The target was a protein from Candidatus Amesbacteria containing the N-terminal domain of the ATP synthase F1 delta/epsilon subunit. Its site lay mostly on strands, with adjoining loops, and mixed hydrophobic patches with charged, often acidic, side chains.

Target sequence: MAKLALQVEVRSRQGLMFEGELFALSSFNKTGPFDVLPTHTNFITMIKDKLTLRRQDGRTEEINVADGVMMVEGNKVKVFLGITKT

Starting antibody Fv: VH: QVQLVQSGAEVKKPGASVKVSCKASGYIFLNYFIHWVRQAPGQGLEWMGRIIPQNNLIKYAPRLQDRVTMTRDTSTSTVYMELSSLRSEDTAVYYCASELVHYDYWGQGTTVTVSS VL: DVVMTQSPLSLPVTLGQPASISCKSSQSLLNKNGNSSLNWFQQRPGQSPRRLIYQVSYRSPGVPDRFSGSGSGTDFTLKISRVEAEDVGVYYCLQDSYYPLLFGQGTRLEIK

Modelled complex:
Amino acid sequence: MAKLALQVEVRSRQGLMFEGELFALSSFNKTGPFDVLPTHTNFITMIKDKLTLRRQDGRTEEINVADGVMMVEGNKVKVFLGITKT
Amino acid sequence: QVQLVQSGAEVKKPGASVKVSCKASGYIFLNYFIHWVRQAPGQGLEWMGRIIPQNNLIKYAPRLQDRVTMTRDTSTSTVYMELSSLRSEDTAVYYCASELVHYDYWGQGTTVTVSS
Amino acid sequence: DVVMTQSPLSLPVTLGQPASISCKSSQSLLNKNGNSSLNWFQQRPGQSPRRLIYQVSYRSPGVPDRFSGSGSGTDFTLKISRVEAEDVGVYYCLQDSYYPLLFGQGTRLEIK
């Protein structure tokens, strides 16, 4: 069975917030809640409200999101938080 | 459509074991966690443990860890919960539940009755 | 273990009126980012449970907007703005910040 992991990087204006492997990454966009898993189709979306990091051992961590962008390419995910200056 | 279908009701004597199955369909089995939760008659919900089908990592409730075993069969999209050394206090409805952050799906429940 | 205590345990409500259920944890559920992992479940008579609220305040898909959750740390509340007949059942809070996962003892909601 192939290894199923997202390779995730989360950054803010102040620098790197998270880098590593995750089971899943979950958030909200304009159409509602969504999840990213290792076999997800490539896409880019604005995100809001919360970003939930699900680790391979089942633990979760939540990061508050005022605004941000998530970019998914294969199993790689990049997230930039705090993209709007106000 | 997502379904979790559990095996049928069981009647057991004290000291025996019971194995309950939970077959998933309508979603990708490896993408979700599976929890087991039981409910004694007239009582609340008790979490028994959680299995991650993708990597077979398991966390048991400490009260039950000496008697409960959770397994999965990825070829049939099925998880199993086995409880040994049964007591009358184990009489309950046993539920499996599939979960990821925004979503949960529950089996119909399996009644296990332990009586002499 | 993190003990979850609900109040009231029995809640008779007039149809169309609001309802409120409290859940308190024996330890703070705050993580390092100021978030808590607190869920609310509904069990209608004769049915399996279903999740209504996750991460304190987010409704699960398909849950009517008359349900809302709030709270932080140790004190959490589920509110129903206008109780309908289909809301009869038992409501449970659940923390999943720490293992083992522990449910509150349940609140039975009835129409009086």
């Amino acid at each position: 069975m192939a290894k199923l992991a997202l390779q995730v990087e989360v950054r803010s204006r102040q620098g790197l917030m998270f880098e590593g492997e995750l089971f899943a990454l979950s958030s909200f966009n304009k159409t509602g809640p969504f999840d990213v898993l290792p076999t997800h189709t490539n896409f880019i979306t604005m995100i809001k409200d919360k970003l939930t990091l699900r680790r391979q051992d089942g633990r979760t961590e939540e990061i508050n999101v005022a605004d941000g962008v998530m970019m998914v390419e294969g199993n790689k995910v990049k997230v930039f938080l705090g993209i709007t200056k106000t | 459509q997502v379904q979790l279908v559990q095996s049928g009701a069981e009647v057991k004597k004290p000291g025996a074991s019971v194995k309950v199955s939970c077959k998933a369909s309508g979603y990708i089995f490896l993408n979700y966690f599976i929890h087991w939760v039981r409910q004694a008659p007239g009582q609340g919900l008790e979490w028994m443990g959680r299995i991650i089908p993708q990597n077979n990592l398991i966390k048991y409730a400490p009260r039950l860890q000496d008697r409960v075993t959770m397994t999965r069969d990825t070829s049939t999209s099925t998880v199993y919960m086995e409880l040994s050394s049964l007591r009358s206090e184990d009489t309950a409805v046993y539920y499996c539940a599939s979960e990821l952050v925004h979503y949960d799906y529950w089996g119909q429940g399996t009644t296990v009755t332990v009586s002499s | 273990d993190v003990v979850m205590t609900q109040s009231p345990l029995s809640l008779p409500v007039t149809l169309g009126q609001p309802a409120s259920i409290s859940c308190k944890s024996s330890q703070s559920l705050l993580n390092k980012n100021g978030n808590s992992s607190l869920n609310w479940f509904q069990q209608r008579p004769g049915q399996s449970p279903r999740r209504l609220i996750y991460q304190v305040s987010y409704r699960s898909p398909g849950v009517p907007d008359r349900f809302s959750g709030s709270g932080s740390g140790t004190d959490f509340t589920l509110k129903i703005s206008r109780v309908e007949a289909e809301d009869v059942g038992v409501y449970y809070c659940l923390q999943d910040s720490y293992y083992p996962l522990l449910f509150g003892q349940g609140t039975r909601l009835e129409i009086k």

All structures were computed rather than measured, as was every verdict on whether a swap helped, harmed or maintained binding. H: and L: mark the binder's heavy and light chains, and unprefixed residues belong to the target. Numbering is sequential along each chain.

## Variant 1

H:Phe33Leu shrank a side chain resting on Phe23, Arg54 and Gly58, and H:Leu100Asn replaced one lying against Asp35 and Leu37. Predicted binding was improved over the start, and this became the running best. H:Leu33 retained Phe23 and Arg54, while H:Asn100 hydrogen-bonded to Asp35. An amide probably suited that carboxylate better than a hydrocarbon did, though neither swap was tested alone.

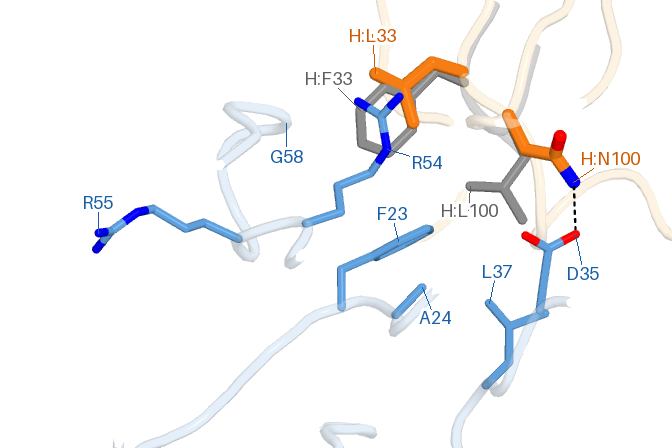
H:Phe33Leu and H:Leu100Asn, with old side chains gray, new ones orange, and target residues including Phe23, Asp35 and Arg54 blue. Dashes in these pictures mark polar contacts in a single prediction; some don't hold up in repeat predictions, and the text doesn't count them.

## Variant 2

H:Asn55Leu and L:Gln55Tyr replaced amides hydrogen-bonded to the Gln56 backbone and Thr52, respectively; L:Gln55 also touched Glu62. The predicted effect was strongly negative, and both were dropped. No reliable complex emerged, perhaps because leucine's side chain cannot hydrogen-bond and tyrosine needs more room.

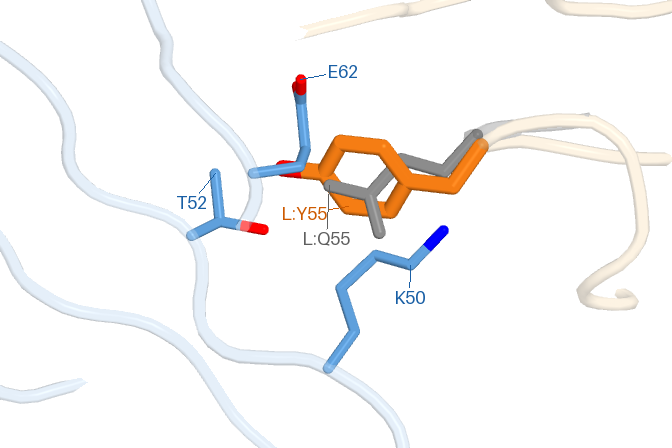
L:Gln55Tyr overlaid on the earlier pose, near Lys50, Thr52 and Glu62.

## Variant 3

H:Tyr103Leu changed a ring that grazed Pro33 and Asp35, and L:Tyr58His one that lay against Phe28, Asp49 and Lys50. Predicted binding was greatly reduced, so the running best stood. The antibody's placement became uncertain, with lost aromatic packing a possible cause.

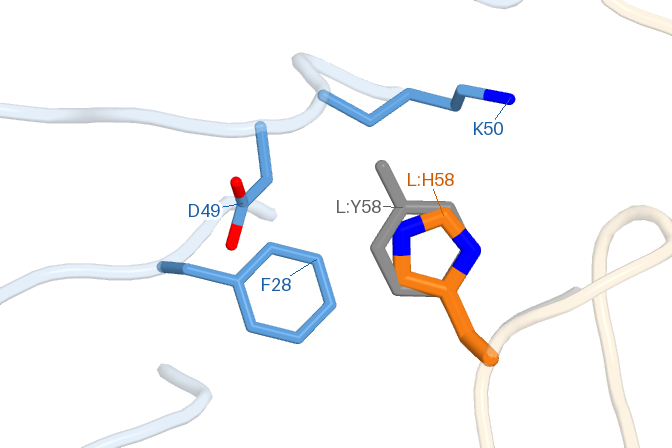
L:Tyr58His overlaid on the earlier pose, near Phe28, Asp49 and Lys50.

## Variant 4

H:Asn31Gly removed a side chain touching Leu37, and H:Leu57Asn replaced a leucine against Asp57. The predicted effect was positive, and both were carried forward. H:Gly31 only brushed Phe23 and Leu37, H:Asn57 still met Asp57, and H:Asn55 gained a hydrogen bond to Gln56. This polar target loop may have preferred a polar neighbor.

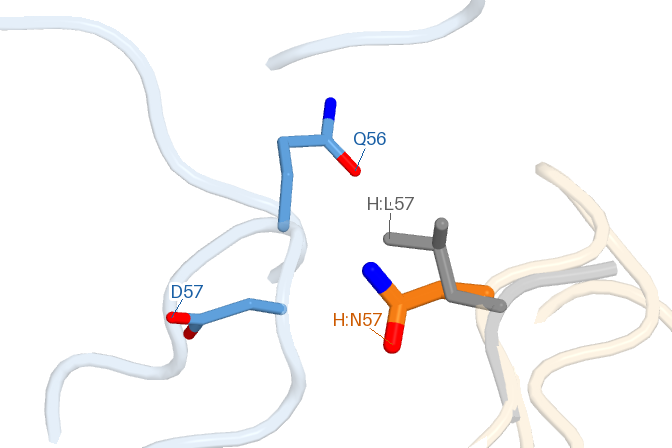
H:Leu57Asn beside Gln56 and Asp57.

## Variant 5

H:Gly31Tyr added a ring where glycine skimmed Phe23 and Leu37, and H:Asn100Phe replaced the hydrogen-bond partner of Asp35. Predicted binding was sharply reduced, and neither was kept. H:Tyr31 reached Leu4, Leu37, Pro38 and Thr39, bonding to the Pro38 backbone, while H:Phe100 covered Phe23, Ala24, Asp35 and Leu37. The extra packing apparently could not offset losing the Asp35 bond and one between H:Asn55 and Gln56.

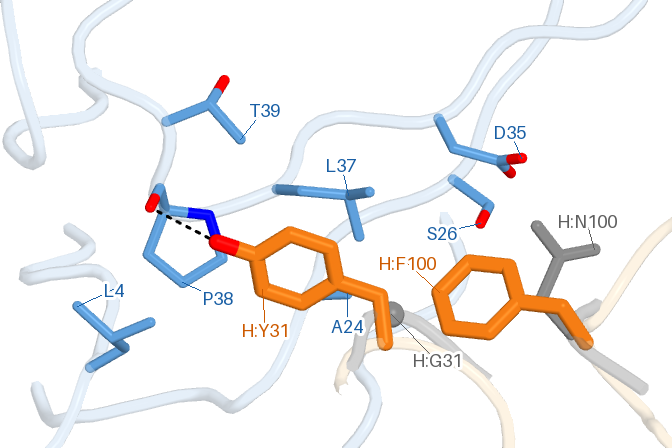
H:Asn100Phe and H:Gly31Tyr near Leu4, Asp35, Leu37 and Pro38.

## Variant 6

H:Val101Thr altered a residue seated on Ser26 and Thr52, and H:Tyr103Ile one lightly touching Pro33 and Asp35. The pair had a strongly negative predicted effect and was discarded. With no dependable structure, contacts could not explain it. Like variant 3, it removed H:Tyr103, which might have supported its own loop.

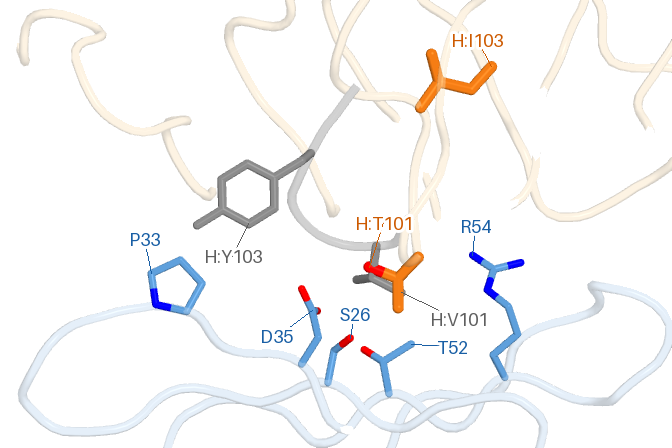
H:Val101Thr and H:Tyr103Ile near Ser26, Pro33, Asp35 and Thr52.

## Variant 7

H:Arg50Lys and H:Asn100Tyr replaced residues hydrogen-bonded to the Asp57 backbone and Asp35, respectively. Predicted binding was much reduced, leaving the running best in place. H:Lys50 preserved its bond, but H:Tyr100 merely rested on Asp35 and Leu37. H:Leu33 also lost Phe23, and H:Asn55 a bond to Gln56. The ring beside Asp35 seemed the likelier culprit.

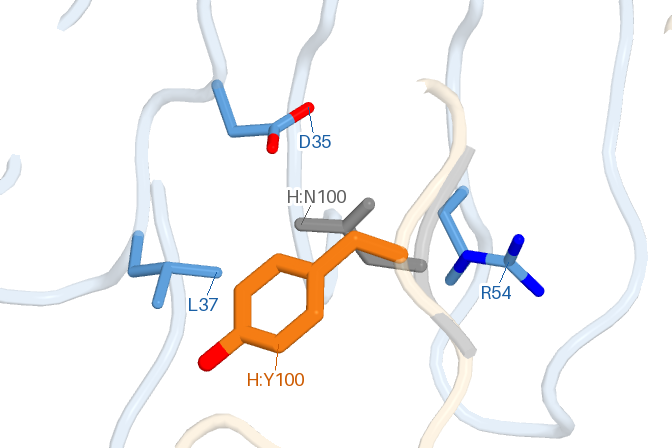
H:Asn100Tyr beside Asp35, Leu37 and Arg54.

## Variant 8

The swaps were H:Ile28Thr, L:Asn31Asp, L:Ser37Lys and L:Asp96Thr. Beforehand, H:Ile28 touched Leu37, L:Asn31 hydrogen-bonded to Glu62, L:Ser37 scarcely reached Glu62, and L:Asp96 had no lasting contact. Predicted binding was improved, and all four entered the running best.

L:Lys37 formed a salt bridge with Glu62, bonded to the Thr60 backbone and lay along both residues. H:Thr28 kept Leu37, and L:Thr96 stayed clear of the target. L:Asn33 traded its Glu61 bond for a backbone bond with Asn64, and H:Leu33 lost Phe23. The lysine plausibly outweighed the repulsion between L:Asp31 and Glu62, although this variant could not apportion credit.

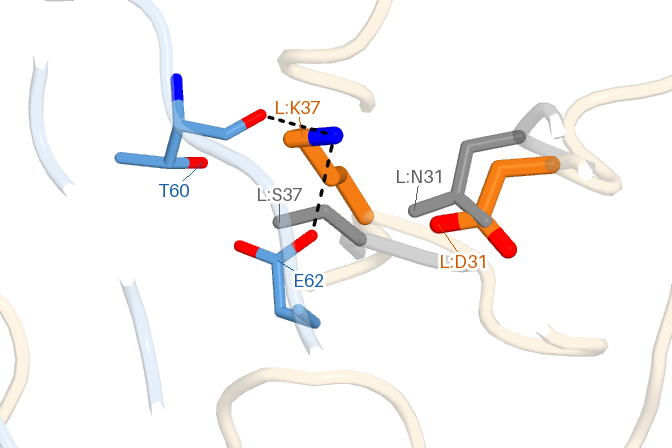
L:Ser37Lys and L:Asn31Asp beside Thr60 and Glu62.

## Variant 9

H:Asn56Gly and H:Asp104Thr changed residues without persistent target contacts. Predicted binding was essentially unchanged, and neither was adopted. The replacements also stayed off the target, which probably explained the tolerance.

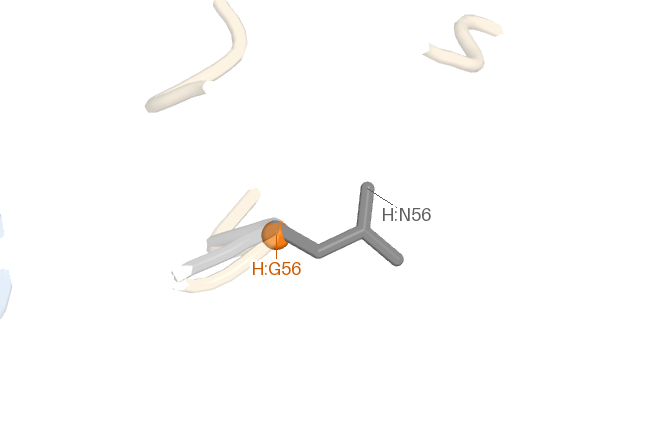
H:Asn56Gly, with no target residue near enough to draw.

## Variant 10

H:Arg50His replaced the arginine bonded to the Asp57 backbone, alongside H:Asp104Thr away from the interface. The predicted effect was roughly neutral, so the running best held. H:His50 hardly reached Asp57, but H:Asn57 settled against it, possibly compensating.

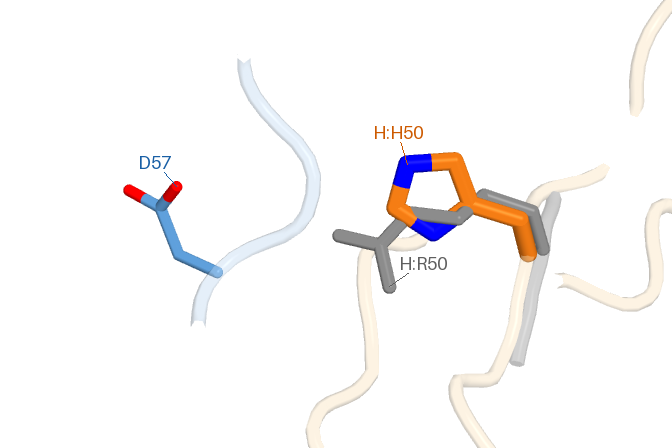
H:Arg50His beside Asp57.

## Variant 11

H:Asn56Gly, outside the interface, accompanied L:Lys37Ser, which reverted the lysine engaging Thr60 and Glu62. Predicted binding was reduced, and both were dropped. Serine hydrogen-bonded to both residues but offered no salt bridge, and L:Tyr58 lost Asp49. Since H:Asn56Gly had been tolerated in variant 9, the lysine's charge and reach probably mattered.

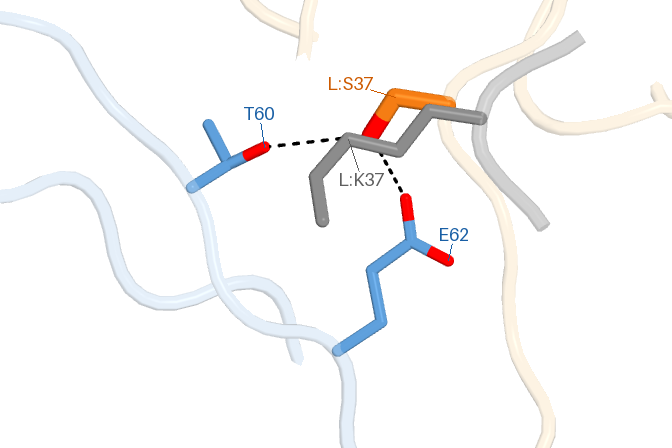
L:Lys37Ser beside Thr60 and Glu62.

## Variant 12

This variant combined H:Leu30Phe, H:Arg50Gly, H:Asn57Ser and H:His102Tyr. H:Leu30 had grazed Phe23, H:Arg50 bonded to the Asp57 backbone, and H:Asn57 brushed Gln56 and Asp57. H:His102 had nestled among Ser26, Phe28, Pro33 and Phe34, bonding to the Ser27 backbone. A strongly negative predicted effect ruled the set out. No trustworthy arrangement was found. Tyrosine may have overfilled the histidine's niche, but the other swaps could have contributed.

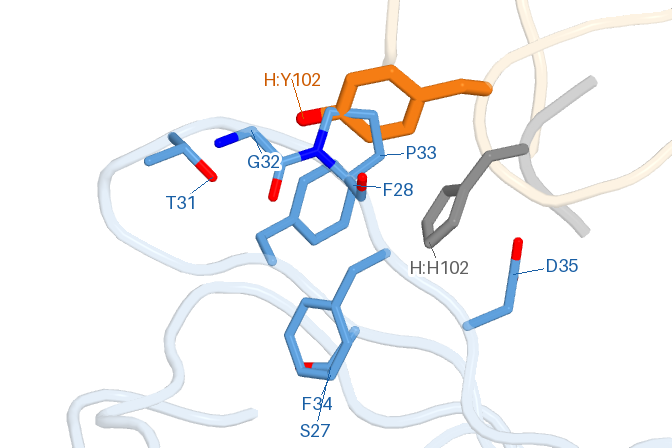
H:His102Tyr overlaid on the earlier pose, near Ser27, Phe28, Pro33 and Phe34.

## Variant 13

H:Asn100Phe removed the amide bonded to Asp35, paired with H:Asp104Thr at a noncontacting position. The predicted effect was negative, and the running best remained. H:Phe100 made only glancing contact with Asp35 and Arg54. Because H:Asp104Thr had been tolerated twice, the missing hydrogen bond was the likely cause.

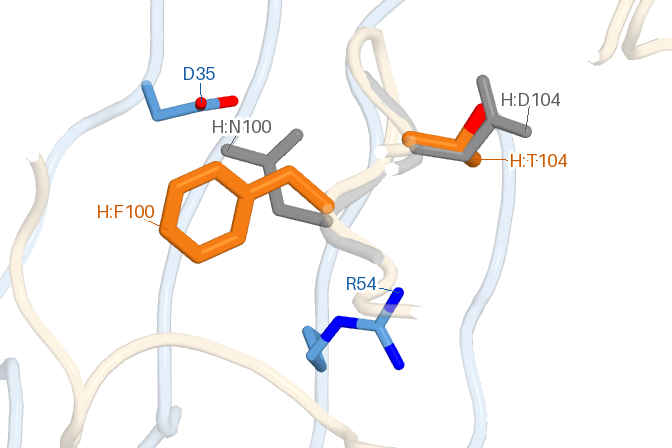
H:Asn100Phe and H:Asp104Thr, shown with Asp35 and Arg54.

## Variant 14

H:Asn100Asp and L:Lys37Arg changed the partners of Asp35 and of Thr60 and Glu62, respectively. L:Tyr54Arg and L:Tyr99Phe changed rings skimming Phe28 and Asp57. Predicted binding was greatly reduced, and none was retained. H:Asp100 faced the like charge of Asp35. L:Arg37 bonded to Thr60 but ceded the Glu62 salt bridge to L:Arg54, and L:Phe99 had no lasting contact. L:Asn33 and L:Asn35 also lost backbone bonds. Repulsion and this rearranged network may both have hurt.

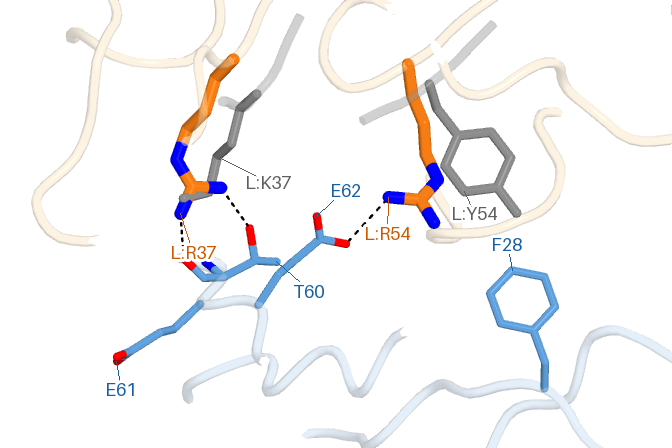
L:Lys37Arg and L:Tyr54Arg near Phe28, Thr60, Glu61 and Glu62.

## Variant 15

The swaps were H:Gly31Pro, H:Leu33Lys, H:Gln54Glu and L:Tyr58Gln. H:Gly31 had brushed Phe23 and Leu37, and H:Leu33 leaned on Arg54. H:Gln54 had touched Phe23 and Leu4, bonding to the latter's backbone, while L:Tyr58 covered Phe28, Asp49 and Lys50. The predicted effect was strongly negative, and the set was rejected. The complex could not be modelled reliably. Lysine near Arg54, a stiffened loop and a lost ring were all possible causes.

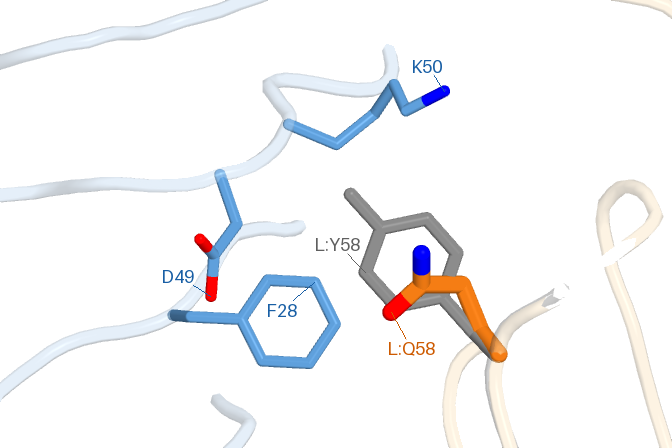
L:Tyr58Gln overlaid on the earlier pose, near Phe28, Asp49 and Lys50.

## Overall best

Variant 8 was the overall best, with predicted binding greatly improved over the start. It carried H:Ile28Thr, H:Asn31Gly, H:Phe33Leu, H:Leu57Asn, H:Leu100Asn, L:Asn31Asp, L:Ser37Lys and L:Asp96Thr.

Final sequence: VH: QVQLVQSGAEVKKPGASVKVSCKASGYTFLGYLIHWVRQAPGQGLEWMGRIIPQNNNIKYAPRLQDRVTMTRDTSTSTVYMELSSLRSEDTAVYYCASENVHYDYWGQGTTVTVSS VL: DVVMTQSPLSLPVTLGQPASISCKSSQSLLDKNGNSKLNWFQQRPGQSPRRLIYQVSYRSPGVPDRFSGSGSGTDFTLKISRVEAEDVGVYYCLQTSYYPLLFGQGTRLEIK

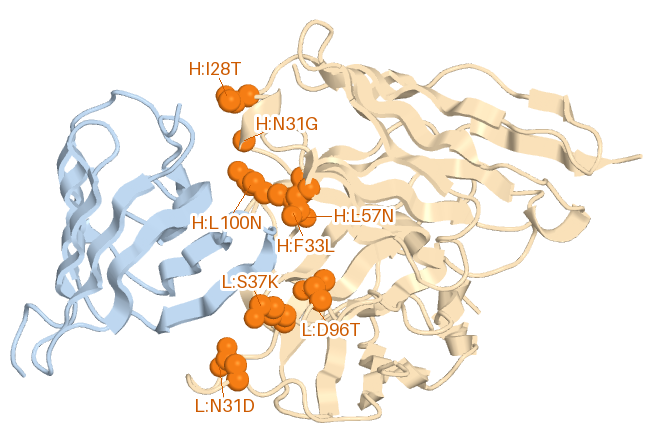
The final complex, with the target pale blue, the binder pale orange, and side chains differing from the start as orange spheres.

## What the predictions favored

The predictions favored polar partners for the target's acids: a neutral amide at H:100 for Asp35, lysine at L:37 for Glu62 and, less certainly, asparagine at H:57 near Asp57. Salt bridges from H:Glu99 to Arg54 and L:Lys32 to Glu61 also carried the modelled interface, along with hydrogen-bonding amides at H:54, H:55, L:33, L:35 and L:55. Packing came from compact H:Val101 on Ser26 and Thr52, and from the rings of H:His102 and L:Tyr58 around Phe28.

The predictions disfavored an aromatic or acidic residue at H:100 and serine at L:37. Swaps at H:55, H:101 through H:103, L:55 and L:58 looked risky, though they were tried only in combination, whereas H:56 and H:104 appeared tolerant. Matching charges and hydrogen bonds seemed to count for more than adding contact area.